# Antibody side chains at the surface of a bacterial HIT domain

The target was a bacterial HIT domain-containing protein. Its site comprised a helical face, the turn beyond it and neighboring strands, and the binder was an antibody Fv. All structures and binding effects here were computed, and only experiments could confirm them.

Target sequence: MNSDFYCDSILSGRVPFVTIAESSGVLAFEHTQPTWEIHIVVIPKQHVRQLIEVQDAALFGEIFTLMSGIIMDRGFAETNYKIITNGGSYQSTQHLHFHLVSGKPLDPGNPAQSGEMMV

Starting Fv: VH: EVQLVQSGAEVKKPGASVKVSCKASGYTLTTFYLYWVRQAPGQGLEWIGEILLALGQTNFNEKFKSRATLTVDTSTSTAYLELSSLRSEDTAVYYCARGFFSGYWGQGTLVTVSS VL: DIQMTQSPSSLSASVGDRVTITCKASQNIVSWLAWFQQKPGKAPKGLIYSASYLLSGVPSRFSGSGSGTDFTLTISSLQPEDFATYYCQQDRSKPWTFGQGTKVEIK

Co-folded model of the target and the binder:
Amino acid sequence: MNSDFYCDSILSGRVPFVTIAESSGVLAFEHTQPTWEIHIVVIPKQHVRQLIEVQDAALFGEIFTLMSGIIMDRGFAETNYKIITNGGSYQSTQHLHFHLVSGKPLDPGNPAQSGEMMV
Amino acid sequence: EVQLVQSGAEVKKPGASVKVSCKASGYTLTTFYLYWVRQAPGQGLEWIGEILLALGQTNFNEKFKSRATLTVDTSTSTAYLELSSLRSEDTAVYYCARGFFSGYWGQGTLVTVSS
Amino acid sequence: DIQMTQSPSSLSASVGDRVTITCKASQNIVSWLAWFQQKPGKAPKGLIYSASYLLSGVPSRFSGSGSGTDFTLTISSLQPEDFATYYCQQDRSKPWTFGQGTKVEIK
Repeated sequence: MNSDFYCDSILSGRVPFVTIAESSGVLAFEHTQPTWEIHIVVIPKQHVRQLIEVQDAALFGEIFTLMSGIIMDRGFAETNYKIITNGGSYQSTQHLHFHLVSGKPLDPGNPAQSGEMMV
Repeated sequence: EVQLVQSGAEVKKPGASVKVSCKASGYTLTTFYLYWVRQAPGQGLEWIGEILLALGQTNFNEKFKSRATLTVDTSTSTAYLELSSLRSEDTAVYYCARGFFSGYWGQGTLVTVSS
Repeated sequence: DIQMTQSPSSLSASVGDRVTITCKASQNIVSWLAWFQQKPGKAPKGLIYSASYLLSGVPSRFSGSGSGTDFTLTISSLQPEDFATYYCQQDRSKPWTFGQGTKVEIK
């Protein structure tokens, strides 16, 4: 099982994806297997496994500034959004990532639509 | 209340440069994207670029990248678009905007390029 | 770049009419499609994002549909304040690109 899909496939360019927004240290892209009507993944470009392993607090500022820009830019502030990051046993990919979602779950009774059933 | 107020209309000759200002009030220019778009007479909108100063990020439509400069003067809360090597097809209304759907757009600046 | 083509370029309609405007993308944009209204001398105003989501304050007579490459804006019962030019815009890939516009005029 690939432990870091984001480094091995997304940041490497091996899997096609659509960039939503980008800064020097952060990438936001359209989820490759979305489980919400609008499903964006936001990751640090450097390999950081978990939330609790972040050593430079400026990274959080960069991540949330980028997400706030997307929320404002795409109109989600006018309707709805959630920001989700899964930790511990809920985290399937060992690269810190945030789900920025809006709209409805695509199939709320289907486990593959949970947001963590990607790769 | 957020307000974006742009500089007045300009008439330029081909080959000149123009610098359009966008003064913000009730809004911090450094922490959210500020967009620049233009609209030629009777035409649709064209995205020029964006700036997010807090992250050191500027992005341009490749069409403008060699001729456009985006800056922010935080002491006056004013953003600037500078476009050089003007051509007649650069005649347009230029807008600054905060947030795509936020309703915080400048009033527009008409730039006319004619010989 | 993703090309956005609107149809029709203009139309004439009466108050109360159902108006339909279409927008076609040159490649798949999933649902990353916004609609704007613009009145003369004014900046554009957002109506719909993500193909079908109405922005706050936009009357319910406006609706959007479509995914992939084919999208539709519908005004179910045209009102006097709806005479304007309408633009679609894709926001899947930079550069953001806009349709040429559809002018809705009084018949």

Numbering is sequential along each chain. In the starting model, heavy-chain Phe32, Tyr33 and Leu55 lay along the helix, and heavy-chain Tyr35 hydrogen-bonded to target Asp73. Light-chain Asp91 and Arg92 formed salt bridges with target Arg74 and Glu30, respectively, while light-chain Trp32 rested against target Ile20, Glu30, Ile40 and Arg74. Each mutant was built on the best design so far.

## The turn after the helix and the strand beside it

The predicted effect of light-chain Tyr49Phe + Leu55Tyr + Ser93Arg on binding was neutral, so the starting design stayed. Phe49, lacking a hydroxyl, lost the hydrogen bond to target Thr79, and Tyr55 gave up leucine's contact with target Glu78. Arg93 reached target Val18, which serine had only grazed. These changes and others nearby may have offset one another.

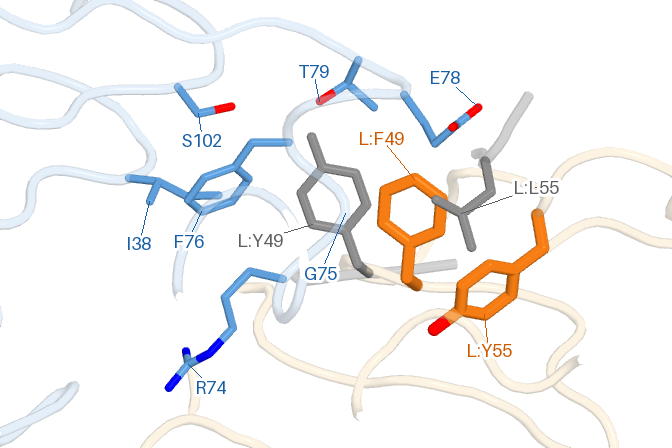
Light-chain Tyr49Phe + Leu55Tyr near target Gly75, Glu78 and Thr79, with old side chains gray, new ones orange and target residues blue. Here and below, any dashes link polar atoms that lie close in one sampled model; the text counts only contacts that most of the models share.

Introducing heavy-chain Phe101His + light-chain Val30Arg improved predicted binding, and both swaps were kept. His101 preserved the contact with target Arg74 and added a hydrogen bond to the backbone of target Asp73, which a phenyl ring cannot supply. Arg30 formed a salt bridge with target Glu30, scarcely reached by valine, and met target Pro34. Either polar addition could explain the gain.

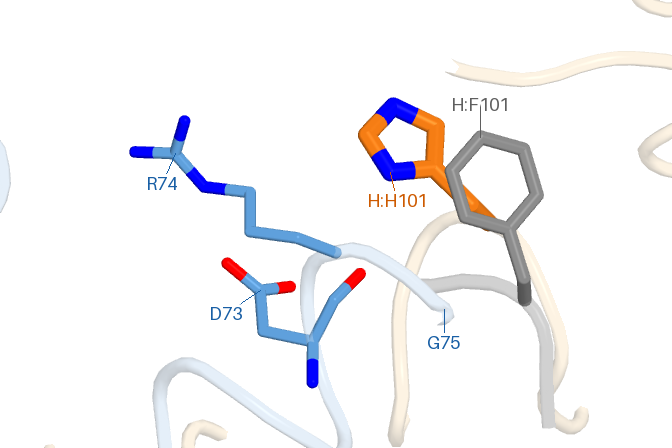
Heavy-chain Phe101His beside target Asp73, Arg74 and Gly75.

The modelled outcome of heavy-chain Leu52Lys + light-chain Asp91Glu was a large loss of binding, and the pair was dropped. No reliable pose emerged. Lysine put a charge where leucine had met target Leu66, while the longer glutamate may have disturbed the salt bridge and backbone hydrogen bond that Asp91 made with target Arg74.

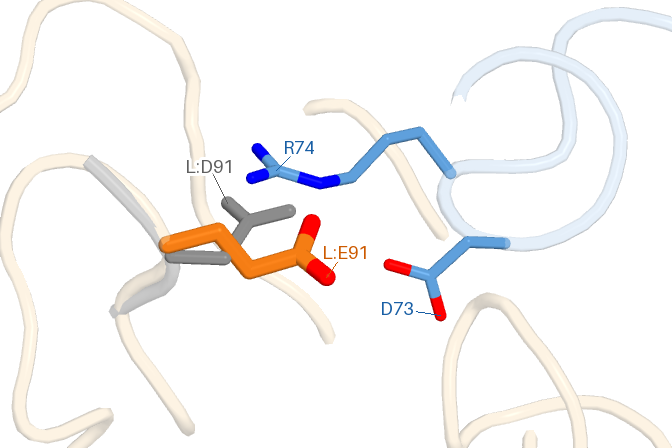
Light-chain Asp91Glu laid onto the earlier pose, beside target Asp73 and Arg74.

For heavy-chain Leu55Gly + light-chain Trp32Arg, computed binding fell far below the best design so far, which stood. The mutant could not be placed with confidence. Glycine removed the side chain that had touched target Glu62 and Thr65. Trp32 had lain against target Ile20, Ile38, Ile40 and Arg74, a hydrophobic patch with a positive neighbor that probably suited arginine poorly.

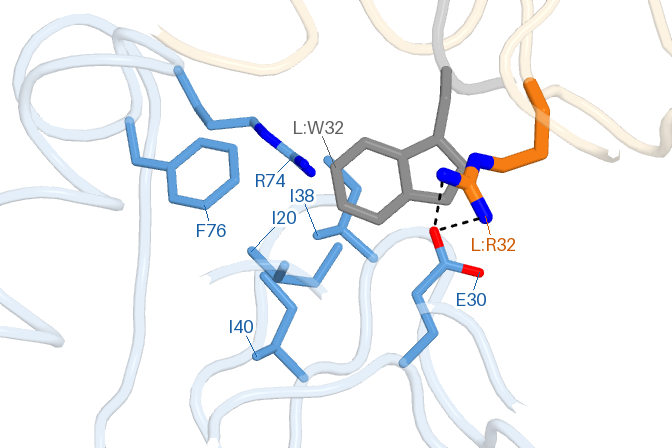
Light-chain Trp32Arg among target Ile20, Glu30, Ile38, Ile40 and Arg74.

## Around target Met72 and Asp73

With heavy-chain Phe32Tyr + Phe100Val, predicted binding came out about equal to the best design so far, and neither swap was retained. Both rings at position 32 touched target Met72, and both residues at position 100 only brushed target Asp73, consistent with the unchanged result.

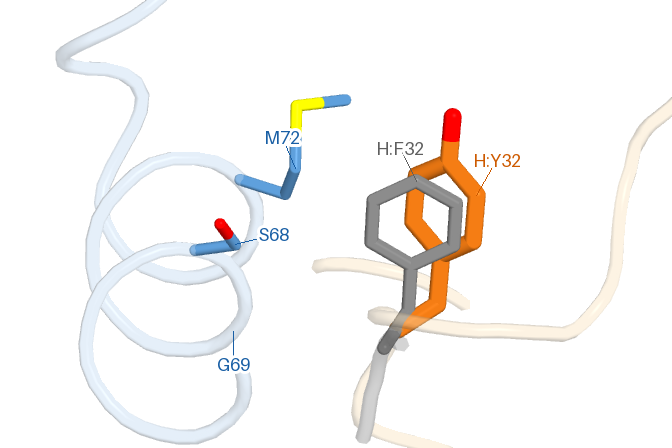
Heavy-chain Phe32Tyr near target Ser68, Gly69 and Met72.

The affinity prediction for heavy-chain Phe32Tyr + His101Phe + light-chain Val30 in place of Arg30 (Arg30Val) was a steep decline, and the mutant was set aside. Tyr32 still touched target Met72. Phe101 lay against target Asp73, Arg74 and Gly75 without histidine's hydrogen bond, and Val30 lost the salt bridge to target Glu30. Since Tyr32 had just been tolerated, the two reversions were the likelier cause.

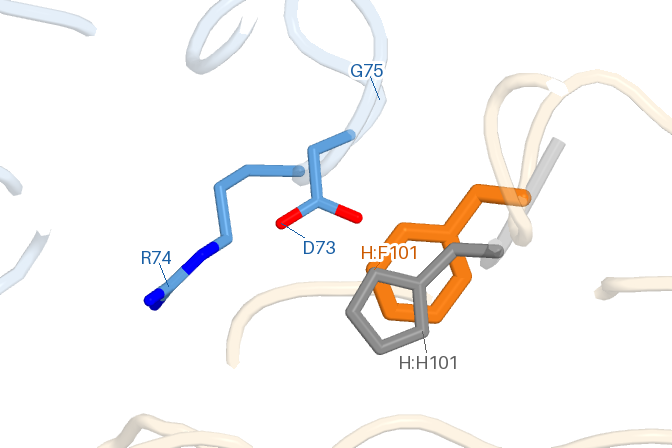
Heavy-chain His101Phe beside target Asp73, Arg74 and Gly75.

The computed effect of heavy-chain Thr31Ser + Gly99Asp + light-chain Tyr49Val was strongly detrimental, and none was kept. Without a dependable pose, only the old contacts offered clues. Thr31 had bonded to target Gly69 backbone to backbone, which serine could also do. Asp99, however, risked repelling target Asp73, and valine could hardly reproduce tyrosine's hydrogen bonds to target Gly75 and Thr79.

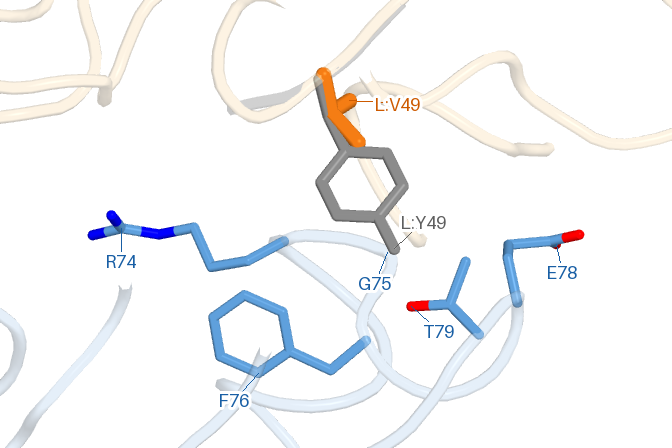
Light-chain Tyr49Val laid onto the earlier pose, near target Gly75, Phe76 and Thr79.

Introducing heavy-chain Tyr33Phe + Gly99Arg improved modelled binding, and this became the best design so far. Phe33 kept the contact with target Gly69 and added target Ala21 and Asp73. Where glycine had barely reached, Arg99 formed a salt bridge with target Asp73 and hydrogen-bonded to its backbone, although it also approached the like charge of target Arg74. Heavy-chain His101 now bonded to target Glu78. The two swaps' contributions could not be separated.

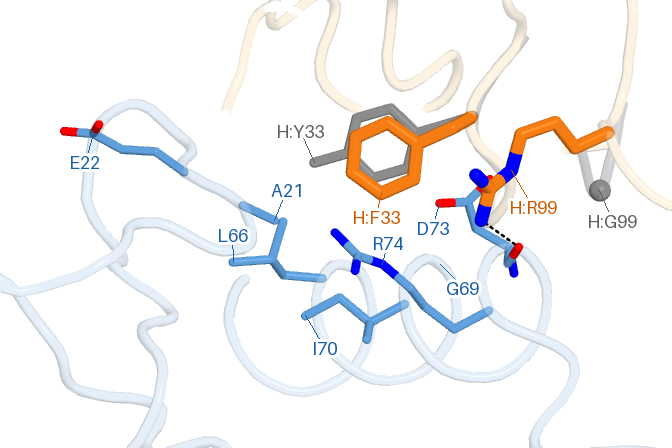
Heavy-chain Tyr33Phe + Gly99Arg near target Ala21, Gly69, Asp73 and Arg74.

## Target Glu30, Glu78 and Thr79

The predicted outcome of heavy-chain His101Tyr + light-chain Arg30Val + Trp32Leu was a large loss of binding, so the mutant was discarded. Its pose was uncertain. The swaps replaced the histidine bonded to target Glu78, the arginine paired with target Glu30 and the indole that also bonded to that glutamate. Leucine, though hydrophobic, offered less surface and no side-chain hydrogen-bond donor.

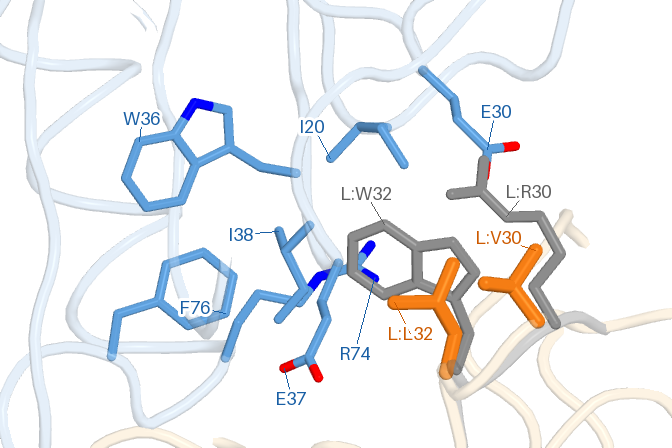
Light-chain Trp32Leu + Arg30Val laid onto the earlier pose, near target Ile20, Glu30, Ile38 and Arg74.

For heavy-chain His101Phe + Gly103Thr + light-chain Arg30Val, expected binding was far weaker than for the best design so far, which remained. The antibody adopted a different pose, with Phe101 against target Ala21, Leu66, Gly69 and Ile70 instead of Glu78. Neither Thr103 nor Val30 held a steady contact. Losing the polar links to target Glu78 and Glu30 may have allowed the shift.

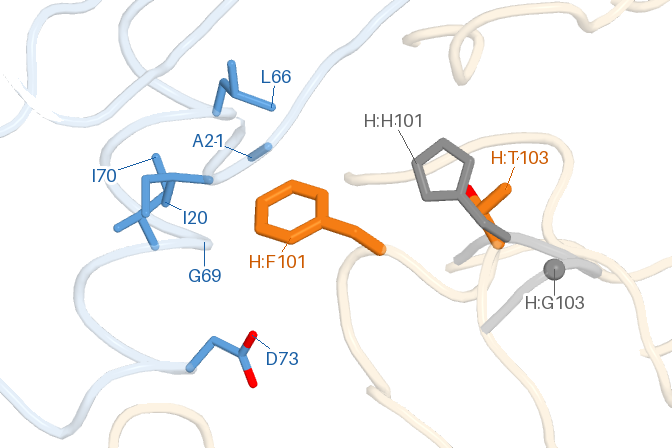
Heavy-chain His101Phe + Gly103Thr near target Ala21, Leu66 and Ile70, with the old binder laid onto the new pose.

With heavy-chain Leu52Thr + light-chain Tyr49Phe, modelled binding came out weaker, and both swaps were dropped. The shorter, more polar Thr52 no longer reached target Leu66. Phe49 stayed against the turn but lost the hydrogen bonds to target Thr79 and the Gly75 backbone. Either loss could have contributed.

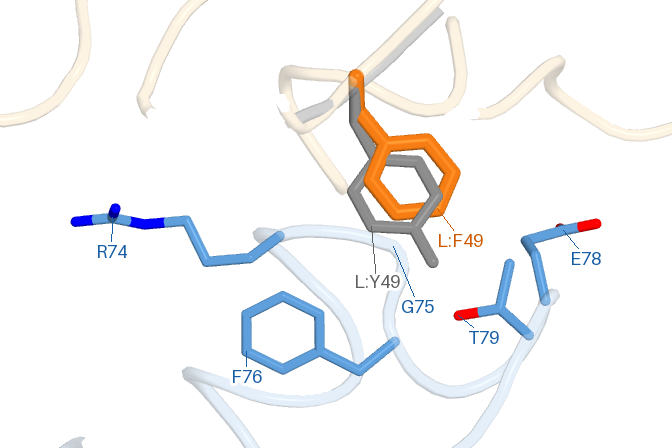
Light-chain Tyr49Phe beside target Arg74, Gly75, Glu78 and Thr79.

## The helix and the stretch from target Val18 to Ser24

The affinity prediction for heavy-chain Leu55Thr + Arg99His + His101Asn was a sharp decline, and the mutant was rejected. No trustworthy pose was found. Histidine, shorter than arginine and mostly neutral, probably could not maintain the salt bridge to target Asp73. The other swaps put leucine's contact with target Thr65 and the hydrogen bond to target Glu78 at risk.

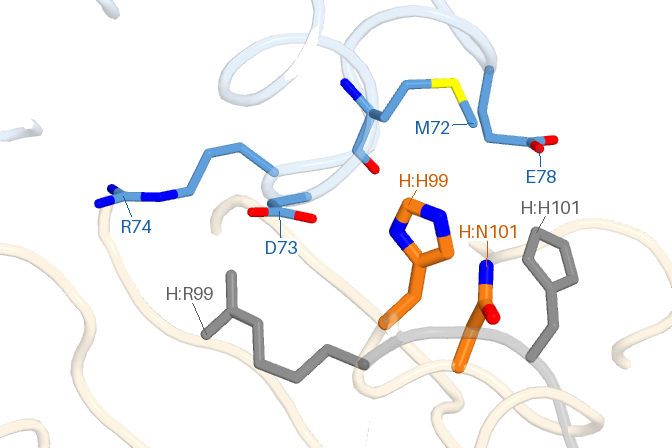
Heavy-chain Arg99His + His101Asn near target Asp73, Arg74 and Glu78.

The effect of heavy-chain Phe33Thr + Gln57Tyr on predicted binding was highly detrimental, and neither was carried forward. Thr33 only skimmed target Asp73, where the ring had also covered target Ala21 and Gly69. Tyr57 stayed against target Glu22 and Ser23 but lost glutamine's hydrogen bond to the target Ser24 backbone. Heavy-chain Leu52 also left target Leu66, suggesting a wider loosening.

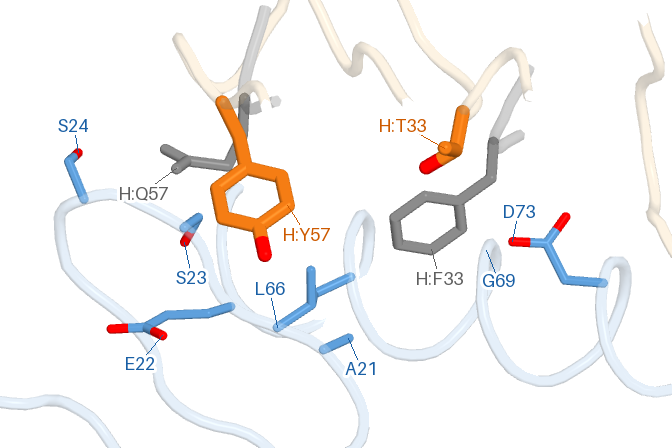
Heavy-chain Gln57Tyr + Phe33Thr near target Ala21, Ser23, Ser24, Gly69 and Asp73.

Introducing heavy-chain Phe100Pro + light-chain Ser93Tyr improved computed binding, and both were retained. Tyr93 settled against target Val18, which serine had hardly reached. Pro100 touched the target more lightly than phenylalanine had at target Asp73 and Arg74, and light-chain Trp32 and Tyr49 lost some contacts. Proline may have stiffened its loop, but the contacts alone did not explain the gain.

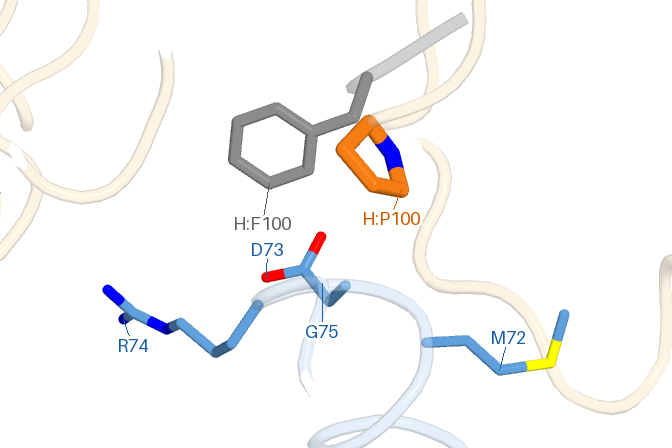
Heavy-chain Phe100Pro beside target Met72, Asp73, Arg74 and Gly75.

The modelled outcome of heavy-chain Thr31Ile + Leu52Phe + Gln57Thr was a gain in binding, and all three were kept. Ile31 rested on target Ser68 and Met72, which threonine had only brushed. Phe52 extended leucine's contact with target Leu66 to target Thr65 and Gly69. Thr57 lost the bond to target Ser24 but lay against target Glu22 and Ser23. Fuller hydrophobic coverage of the helix was a plausible reason.

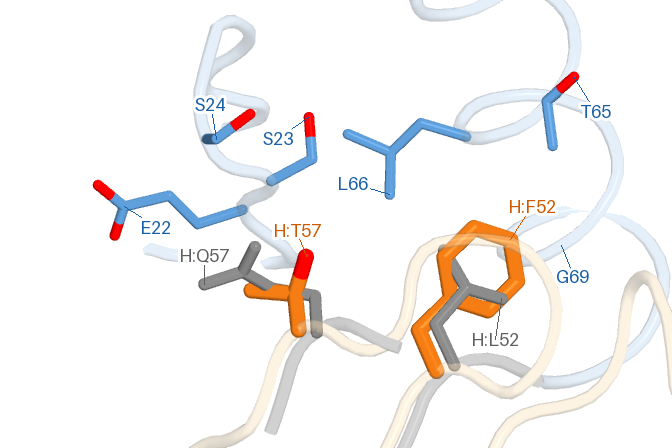
Heavy-chain Gln57Thr + Leu52Phe near target Glu22, Ser23, Thr65, Leu66 and Gly69.

## The rim at target Thr79

For heavy-chain Leu53Phe + light-chain Tyr53Lys, predicted binding was on a par with the best design so far, which stayed. Heavy-chain position 53 had no steady contact with either residue, and lysine simply took over tyrosine's contact with target Thr79. A new hydrogen bond from heavy-chain Thr57 to the target Glu22 backbone brought no evident net benefit.

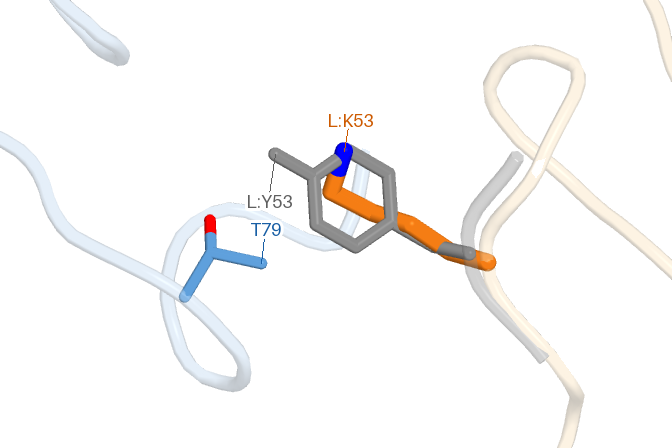
Light-chain Tyr53Lys beside target Thr79.

With heavy-chain Leu29Ser + Phe32Tyr + light-chain Tyr53Arg, predicted binding came out stronger, and the swaps were kept. Their own contacts did not explain this: position 29 remained without a steady contact, Tyr32 left target Met72, and Arg53 touched target Thr79 as tyrosine had. The benefit may have been indirect, since hydrogen bonds appeared from heavy-chain His101 to target Glu78, and from heavy-chain Thr57 and light-chain Arg30 to the backbones of target Glu22 and Glu37, respectively.

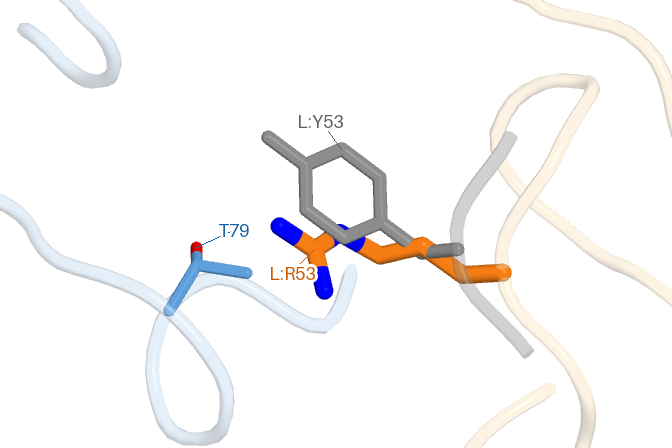
Light-chain Tyr53Arg beside target Thr79.

## The whole interface

That last mutant was the best overall, with a confidently modelled interface and far better predicted binding than the start. It carried heavy-chain Leu29Ser + Thr31Ile + Phe32Tyr + Tyr33Phe + Leu52Phe + Gln57Thr + Gly99Arg + Phe100Pro + Phe101His and light-chain Val30Arg + Tyr53Arg + Ser93Tyr.

Final Fv: VH: EVQLVQSGAEVKKPGASVKVSCKASGYTSTIYFLYWVRQAPGQGLEWIGEIFLALGTTNFNEKFKSRATLTVDTSTSTAYLELSSLRSEDTAVYYCARRPHSGYWGQGTLVTVSS VL: DIQMTQSPSSLSASVGDRVTITCKASQNIRSWLAWFQQKPGKAPKGLIYSASRLLSGVPSRFSGSGSGTDFTLTISSLQPEDFATYYCQQDRYKPWTFGQGTKVEIK

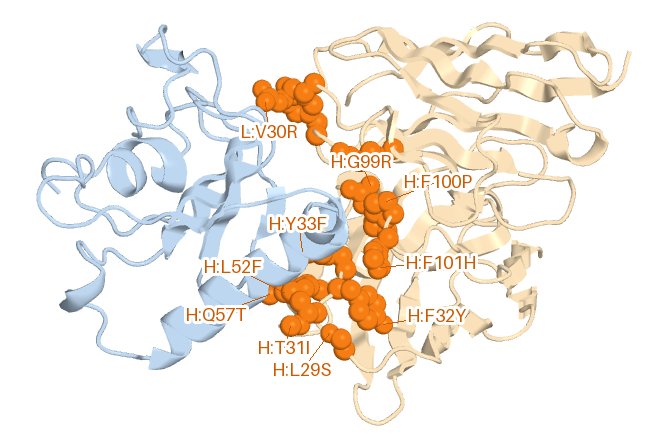
The final complex, with the target pale blue, the binder pale orange and side chains that differ from the start as orange spheres.

Because swaps always came in groups, preferences at single positions remained inferences. Along the helix, the predictions favored substantial hydrophobic side chains: isoleucine at heavy-chain 31, phenylalanine at 33 and 52, and leucine at 55. On the light chain, they favored Trp32 among target Glu30, Ile38, Arg74 and Phe76, and Tyr93 against target Val18.

At the charged end of the helix, they favored complementary partners: heavy-chain Tyr35 and Arg99 for target Asp73, light-chain Asp91 for target Arg74, and heavy-chain His101 for target Glu78. Light-chain Arg92 paired with target Glu30, with light-chain Arg30 supplying a polar contact nearby.

The predictions disfavored combinations that shrank the hydrophobic residues at heavy-chain 33, 52 or 55, put a charge at heavy-chain 52 or light-chain 32, placed an acid beside target Asp73, or traded heavy-chain His101 and light-chain Arg30 for more hydrophobic residues.